The binder covers a largely helical face of a plasmid stabilization system protein from the Microgenomates group. This surface runs from the target's N-terminal strand across two helices and the loop between them, mixing hydrophobic patches with charged side chains. Structures and binding effects alike are estimates from structure prediction, and none has been measured.

Target sequence: MRITPSTQFDEDLENLSKKDNILLKRVIKTLSLLGENPRHPSLRLHKLIVEGVHSVSVTMKVRIIFRIRNNEAILLRIGNHDEVY

Starting binder sequence: MRIATLITNYLNIFNFGDGYPINLDFLDDFDDDDDDDDEDNYEKLKKLIKKNTKKQLEEMKDNPKYEKMKKAAKKFLKKLQ

A model of the two together, with the target as the first chain:
């Protein structure tokens, strides 16, 4: 499955990774798993209220919000779970 | 900008679901911060991704199974120059 970042995701990731190289490494590993199999158990995939929008876990607190269509994942946001509820 | 695009362009080379496992061992060097704390994370990651992409191209050789993947990797490397 192809992965395409939105401008907002790129800004979110740049801000989060600025002081946290470990988080950036985890994001890369999470995106690799997402592209290979979005249903991988470690991702903890959740469907959101918006049609076709999902989340996966990067850490216990950090999630990626994305949309799936036509075998493509469009990355929308990344951030703390508490802030995206 | 640049960092999410760099990452996703690299990951997309391998056309997920075709059974080619992506090797992420090069990320172990990214966590090493004993050289220069002021270097931009984008530039650190770009150097490591360039090196790993060249290594993977060498491993693919002339195998026709990977022809599309080699073409994408060569395009990716040209964009990084």
């Amino acid at each position: 499955m192809r992965i395409t970042p939105s401008t907002q995701f790129d800004e979110d990731l740049e801000n989060l990774s600025k002081k946290d190289n470990i988080l950036l490494k985890r994001v890369i590993k999470t995106l690799s798993l997402l592209g290979e199999n979005p249903r991988h158990p470690s991702l903890r995939l959740h469907k959101l209220i918006v049609e076709g929008v999902h989340s996966v876990s990067v850490t216990m607190k950090v999630r990626i919000i994305f949309r799936i269509r036509n075998n493509e994942a469009i990355l929308l946001r990344i951030g703390n779970h508490d802030e995206v509820y | 900008m640049r960092i999410a695009t760099l990452i996703t362009n690299y990951l997309n080379i391998f056309n997920f679901g075709d059974g080619y496992p992506i090797n992420l061992d090069f990320l172990d060097d990214f966590d090493d911060d004993d050289d220069d704390d002021d270097e931009d994370n984008y530039e650190k990651l770009k150097k490591l991704i360039k090196k790993n992409t060249k290594k993977q191209l060498e491993e693919m050789k002339d195998n026709p199974k990977y022809e599309k993947m080699k073409k994408a990797a060569k395009k990716f490397l040209k964009k990084l120059q």

## Step 1: positions 2 and 30

In simulations of the complex, the p.Arg2Ser, p.Phe30Leu variant is predicted to bind more favorably than the starting design. Binder Arg2 only grazes target Asp10, whereas Ser2 packs against it and forms a hydrogen bond, although binder Ala4 and Thr5 lose theirs to that residue. In the binder's second helix, Leu30 keeps the phenylalanine's contact with target Leu24 and adds a backbone hydrogen bond to target Asn21. Either substitution may be responsible, and both are carried forward.

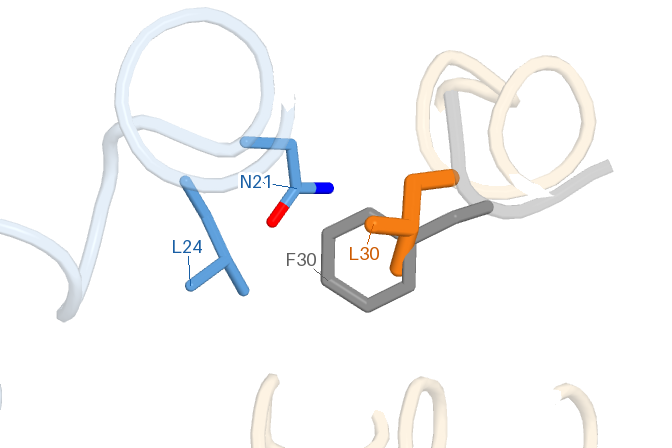
The p.Phe30Leu substitution beside target Asn21 and Leu24, with the old side chain in gray, the new one in orange and target residues in blue. These views use one predicted model apiece and draw its polar contacts as dashes; the text follows the consensus of the predictions, so the two can differ.

## Step 2: position 41

With p.Asn41Gln, the predicted verdict on binding is an improvement. From the binder's third helix, both amides hydrogen-bond to target Asn21 and the Ser17 backbone and touch target Leu24. Glutamine gives up a bond to the target's Lys18 backbone, while binder Leu30 gains packing on Asn21. The extra methylene may let the amide sit more comfortably, though the contacts hardly explain the gain. Gln41 is retained.

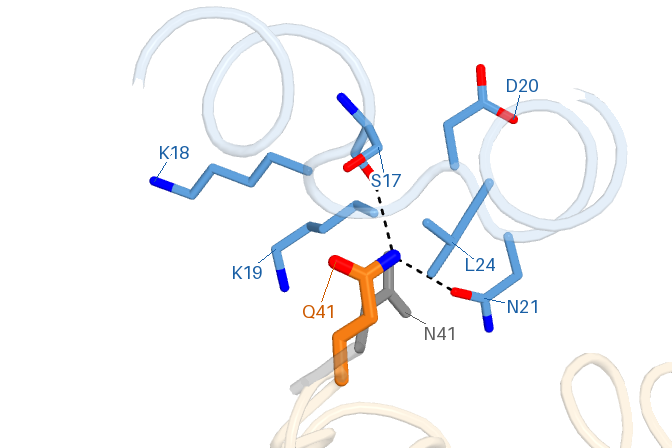
The p.Asn41Gln substitution near target Ser17, Lys18, Asn21 and Leu24.

## Step 3: positions 8 and 12

Following p.Thr8Phe and p.Asn12Trp, the target is expected to be bound far more weakly than by the running best. In the binder's first helix, Phe8 extends the threonine's packing on target Ile3 and Pro5 to Phe9, Leu31 and Leu75. Trp12 still bonds to the target's Ile3 backbone but leaves its Arg2, and binder Ser2 loses target Asp10. The added bulk may displace the helix, so broader packing need not mean a better fit.

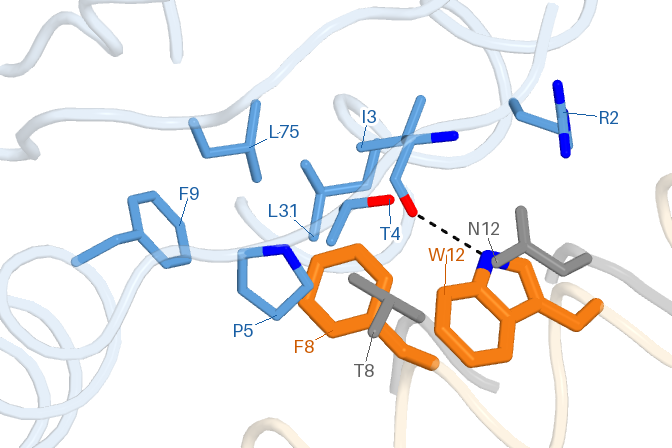
The p.Thr8Phe and p.Asn12Trp substitutions with target Arg2, Ile3, Pro5, Phe9, Leu31 and Leu75.

## Step 4: positions 4 and 12

The p.Ala4Ile, p.Asn12Tyr variant is predicted to show weaker binding than the running best. Binder Ile4 adds target Leu13 to the alanine's contacts with Pro5, Phe9 and Asp10. Tyr12 rests on target Arg2 but lacks the asparagine's hydrogen bond to the Ile3 backbone. That loss or crowding at position 4 could account for the decline.

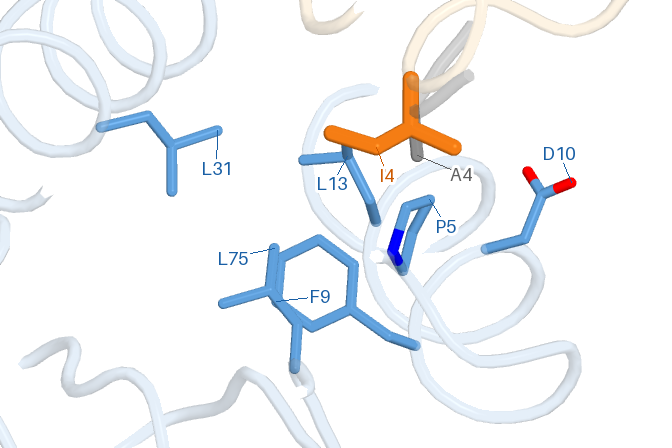
The p.Ala4Ile substitution among target Pro5, Phe9, Asp10 and Leu13.

## Step 5: position 31

In the modelled complex, the p.Asp31Glu variant binds about as favorably as the running best. Both acids form a salt bridge from the binder's second helix to target Lys25, and glutamate also packs against it. The flexible lysine apparently accommodates either length. Asp31 stays.

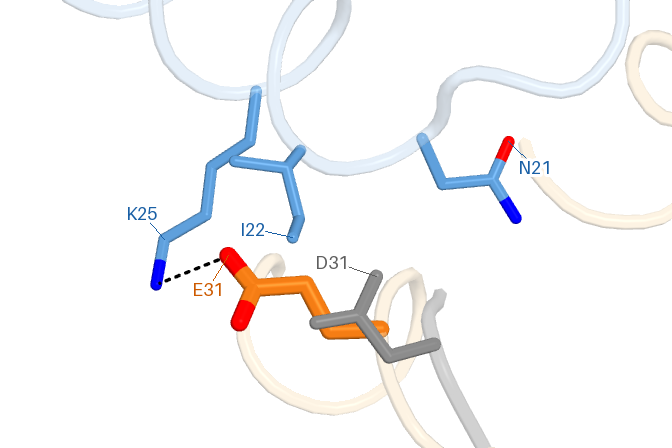
The p.Asp31Glu substitution beside target Asn21, Ile22 and Lys25.

## Step 6: positions 16 and 21

For p.Phe16Leu with p.Pro21His, the computed verdict is improved binding. In the loop after the binder's first helix, Phe16 spreads over target Met1, Ile3, Ser32, Gly35 and Glu36. Leu16 packs only on Ser32 and Gly35, but its backbone hydrogen-bonds to that of Met1. His21 bonds to target Glu36, where proline has no stable contact. The new polar links plausibly outweigh the lost packing, and the pair is carried forward.

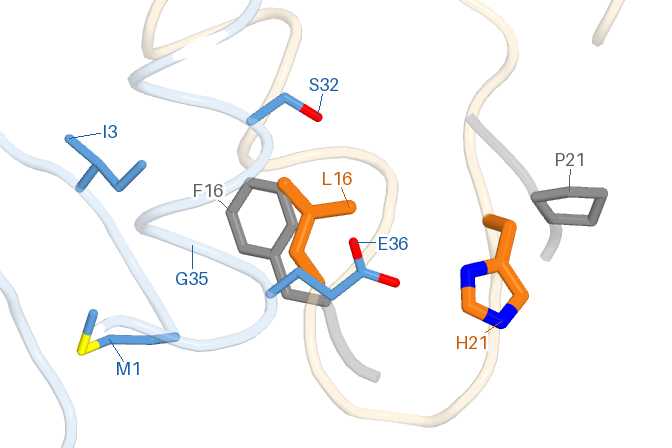
The p.Phe16Leu and p.Pro21His substitutions with target Met1, Ser32, Gly35 and Glu36.

## Step 7: position 11

After p.Leu11Val, the target is predicted to be bound less well than by the running best. Valine touches the same target residues, Leu31 and Ser32, but binder Leu16 loses its Met1 bond and Ser32 contact. A shorter, β-branched side chain may seat the first helix differently and disturb the loop beyond it.

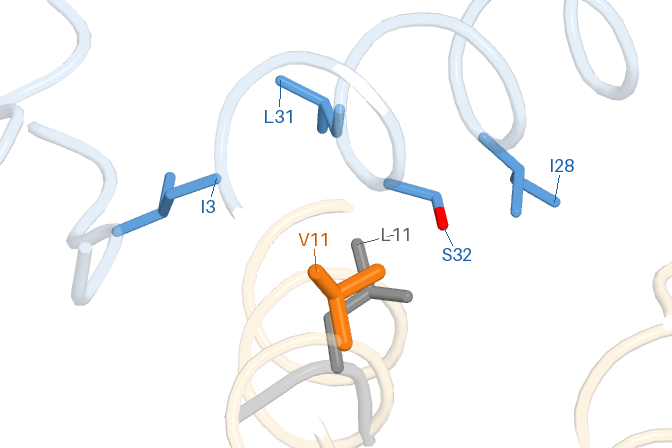
The p.Leu11Val substitution facing target Ile3, Ile28, Leu31 and Ser32.

## Step 8: positions 7 and 27

The p.Ile7Thr, p.Leu27Arg variant is expected to bind much more weakly than the running best. Binder Thr7 still meets target Ile28, but with a smaller, more polar side chain. Arg27 has no lasting contact, whereas leucine packs on target Lys25 and Ile28, and binder Leu16 and Leu24 also lose contacts. Thinner hydrophobic cover over Ile28 and positive charge near the target's lysines are both plausible causes.

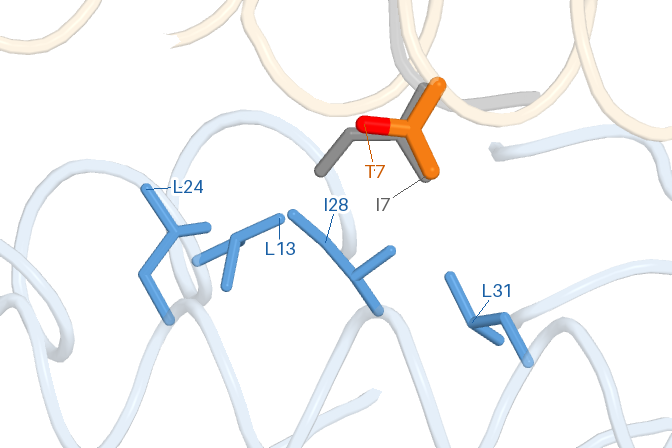
The p.Ile7Thr substitution near target Leu13, Leu24, Ile28 and Leu31.

## Step 9: positions 8 and 30

Simulations predict that the p.Thr8Val, p.Leu30Trp variant will bind less favorably than the running best. Binder Val8 keeps the threonine's packing on target Ile3 and Pro5. Trp30 reaches target Lys25 as well as Asn21 and Leu24, but forfeits the backbone hydrogen bond to Asn21. The indole may be too large, although a cost from valine cannot be excluded.

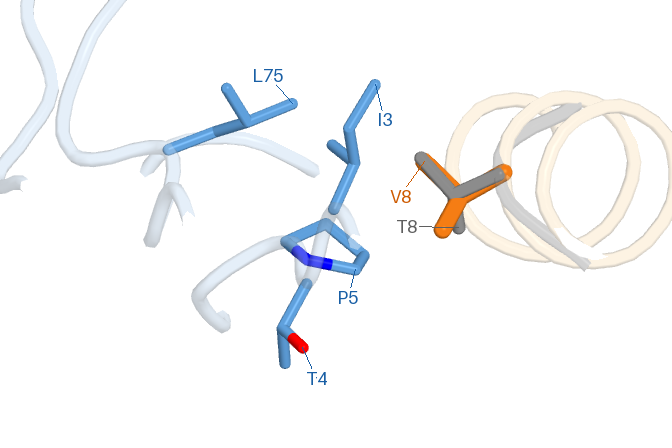
The p.Thr8Val substitution beside target Ile3, Thr4, Pro5 and Leu75.

## Step 10: position 30

For p.Leu30Asp, the predicted verdict is greatly worsened binding. Aspartate abandons the leucine's contacts with target Asn21 and Leu24. Binder Asp31 also loses its salt bridge to target Lys25, and a new one between binder Asp28 and target Lys29 does not compensate. A short, charged group probably cannot replace nonpolar packing on Leu24.

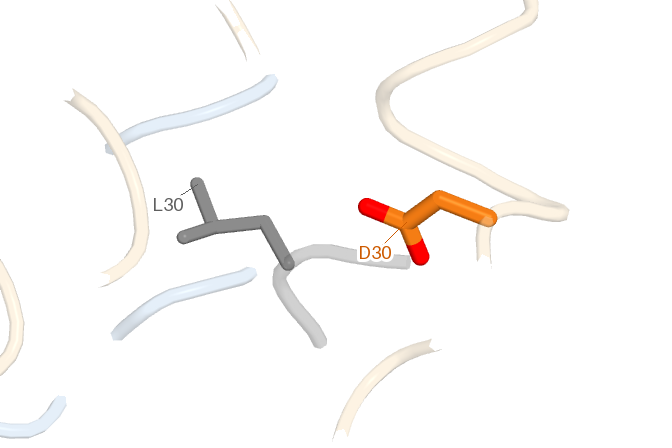
The p.Leu30Asp substitution, with the old binder overlaid on the new pose and no target residue near enough to draw.

## Step 11: position 41

Following p.Gln41Tyr, the model has the target bound far less well than by the running best. Tyrosine lies against target Ser17 and Lys18, losing the glutamine's hydrogen bonds to Ser17 and Asn21 and its contact with Leu24. The ring seems unable to place a polar group where the amide does.

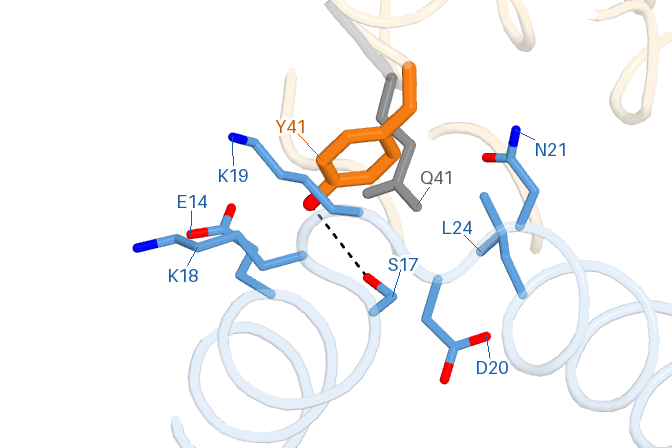
The p.Gln41Tyr substitution near target Ser17, Lys18, Asn21 and Leu24.

## Step 12: position 54

The p.Lys54Glu variant is expected to show binding on par with the running best. Neither side chain at this position in the binder's third helix makes sustained contact with the target, which probably explains why reversing the charge matters so little. Lys54 stays.

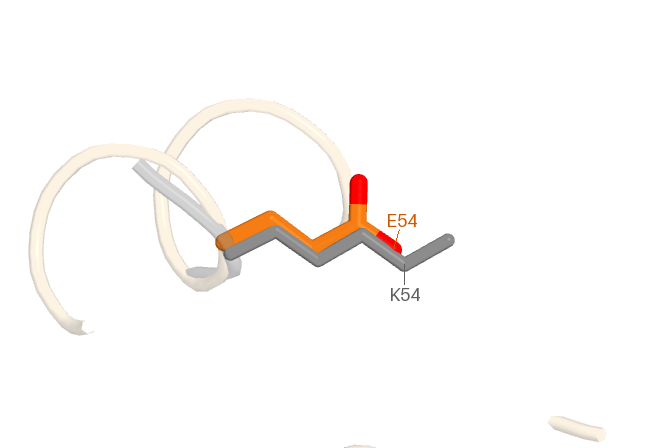
The p.Lys54Glu substitution, with no target residue near enough to draw.

## Step 13: positions 17 and 41

In simulations, the p.Gly17His, p.Gln41His variant is predicted to bind less favorably than the running best. Binder Gly17 brushes target Met1, Gly35 and Glu36, whereas His17 makes no stable contact and neighboring Leu16 loses its hold. His41 preserves the bonds to target Ser17 and Asn21 and adds one to the Lys18 backbone, but leaves Leu24. Either that lost packing or a loop deprived of glycine's flexibility may be the cause.

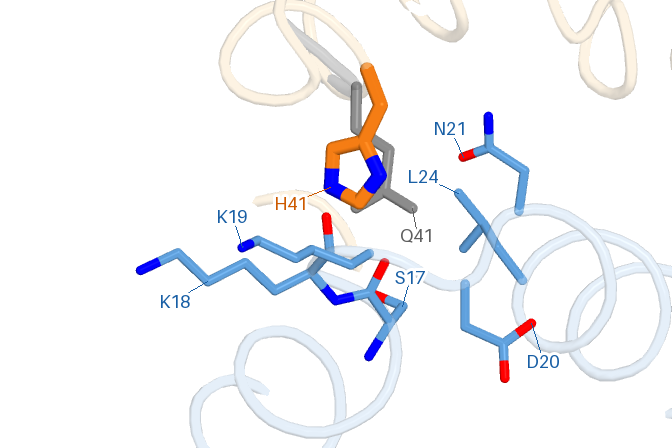
The p.Gln41His substitution near target Ser17, Lys18, Asn21 and Leu24.

## Step 14: positions 27 and 28

With p.Leu27Trp and p.Asp28Tyr, the computed verdict is sharply worsened binding. Like leucine, binder Trp27 packs on target Lys25 and Ile28, but Tyr28 scarcely reaches Lys25 and cannot replace the aspartate's salt bridge. Binder Leu16 also loses its target contacts, suggesting that the aromatic pair shifts the binder as well as removing a useful charge.

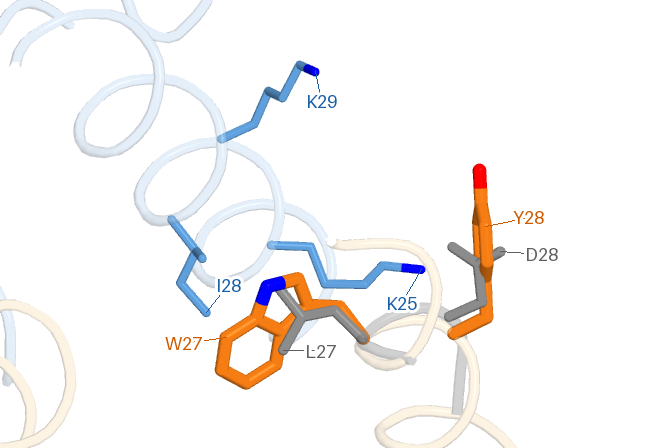
The p.Leu27Trp and p.Asp28Tyr substitutions beside target Lys25, Ile28 and Lys29.

## Step 15: positions 16 and 41

After p.Leu16Asp and p.Gln41Asn, the target is expected to be bound less well than by the running best. Binder Asp16 trades the leucine's Met1 bond and packing on Ser32 and Gly35 for a salt bridge to target Arg2. Asn41 keeps the glutamine's hydrogen bonds but misses target Leu24. Because step 2 already favors glutamine, the aspartate's own effect is uncertain.

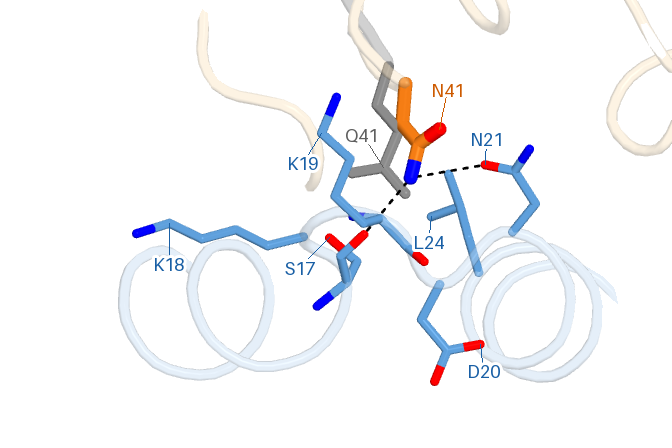
The p.Gln41Asn substitution near target Ser17, Lys18, Asn21 and Leu24.

## Step 16: positions 16 and 24

The p.Leu16Tyr, p.Leu24Gly variant is predicted to show weaker binding than the running best. Binder Tyr16 packs on target Gly35 and Glu36, giving up Ser32 and the Met1 backbone bond. Gly24 all but loses the leucine's contact with target Lys29, which binder Leu27 now touches. Either substitution could loosen this binder loop.

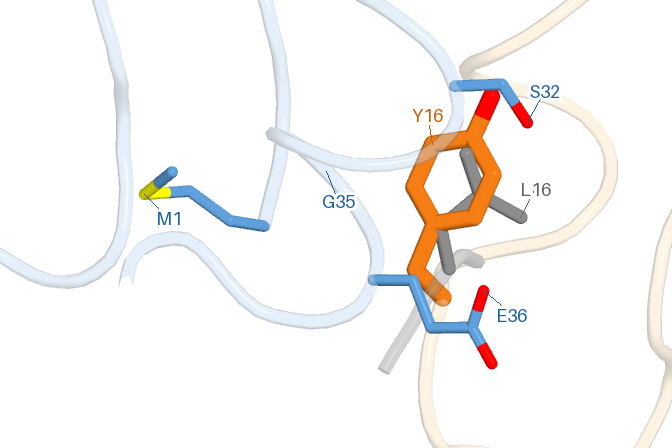
The p.Leu16Tyr substitution with target Met1, Ser32, Gly35 and Glu36.

## The resulting design

The overall best is the design from step 6, carrying p.Arg2Ser, p.Phe16Leu, p.Pro21His, p.Phe30Leu and p.Asn41Gln. It is predicted to bind far better than the starting design, with a confidently modelled interface.

Final binder sequence: MSIATLITNYLNIFNLGDGYHINLDFLDDLDDDDDDDDEDQYEKLKKLIKKNTKKQLEEMKDNPKYEKMKKAAKKFLKKLQ

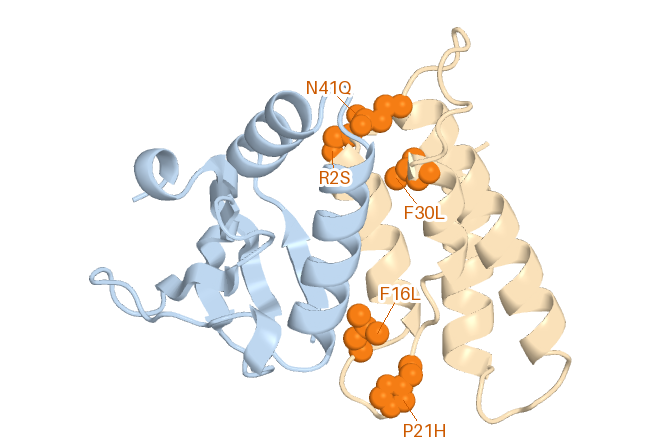
The final complex, with the target in pale blue, the binder in pale orange and side chains that differ from the start as orange spheres.

The predictions favor a core of medium-sized aliphatic side chains: binder Ile7, Leu27 and Leu45 on target Ile28, Leu11 on target Leu31 and Ser32, and Leu30 on target Leu24. Compact binder residues at positions 4 and 8 appear to suit the surface around target Pro5.

Around this core, the models favor well-placed polar partners. Binder Ser2 pairs with target Asp10, Asn12 with the Ile3 backbone, His21 with Glu36, and Gln41 with Ser17 and Asn21. Acids at binder positions 28 and 31 meet target Lys25, with either length tolerated at 31. In the binder's loop, Leu16 bonds to target Met1 through its backbone, and Leu24 rests on target Lys29.

The clearest things to avoid, each tested alone, are aspartate at binder position 30, tyrosine at 41 and valine at 11. Paired substitutions also argue, less directly, against polar or charged groups over target Ile28 and against introducing large aromatic rings, even where they add contacts.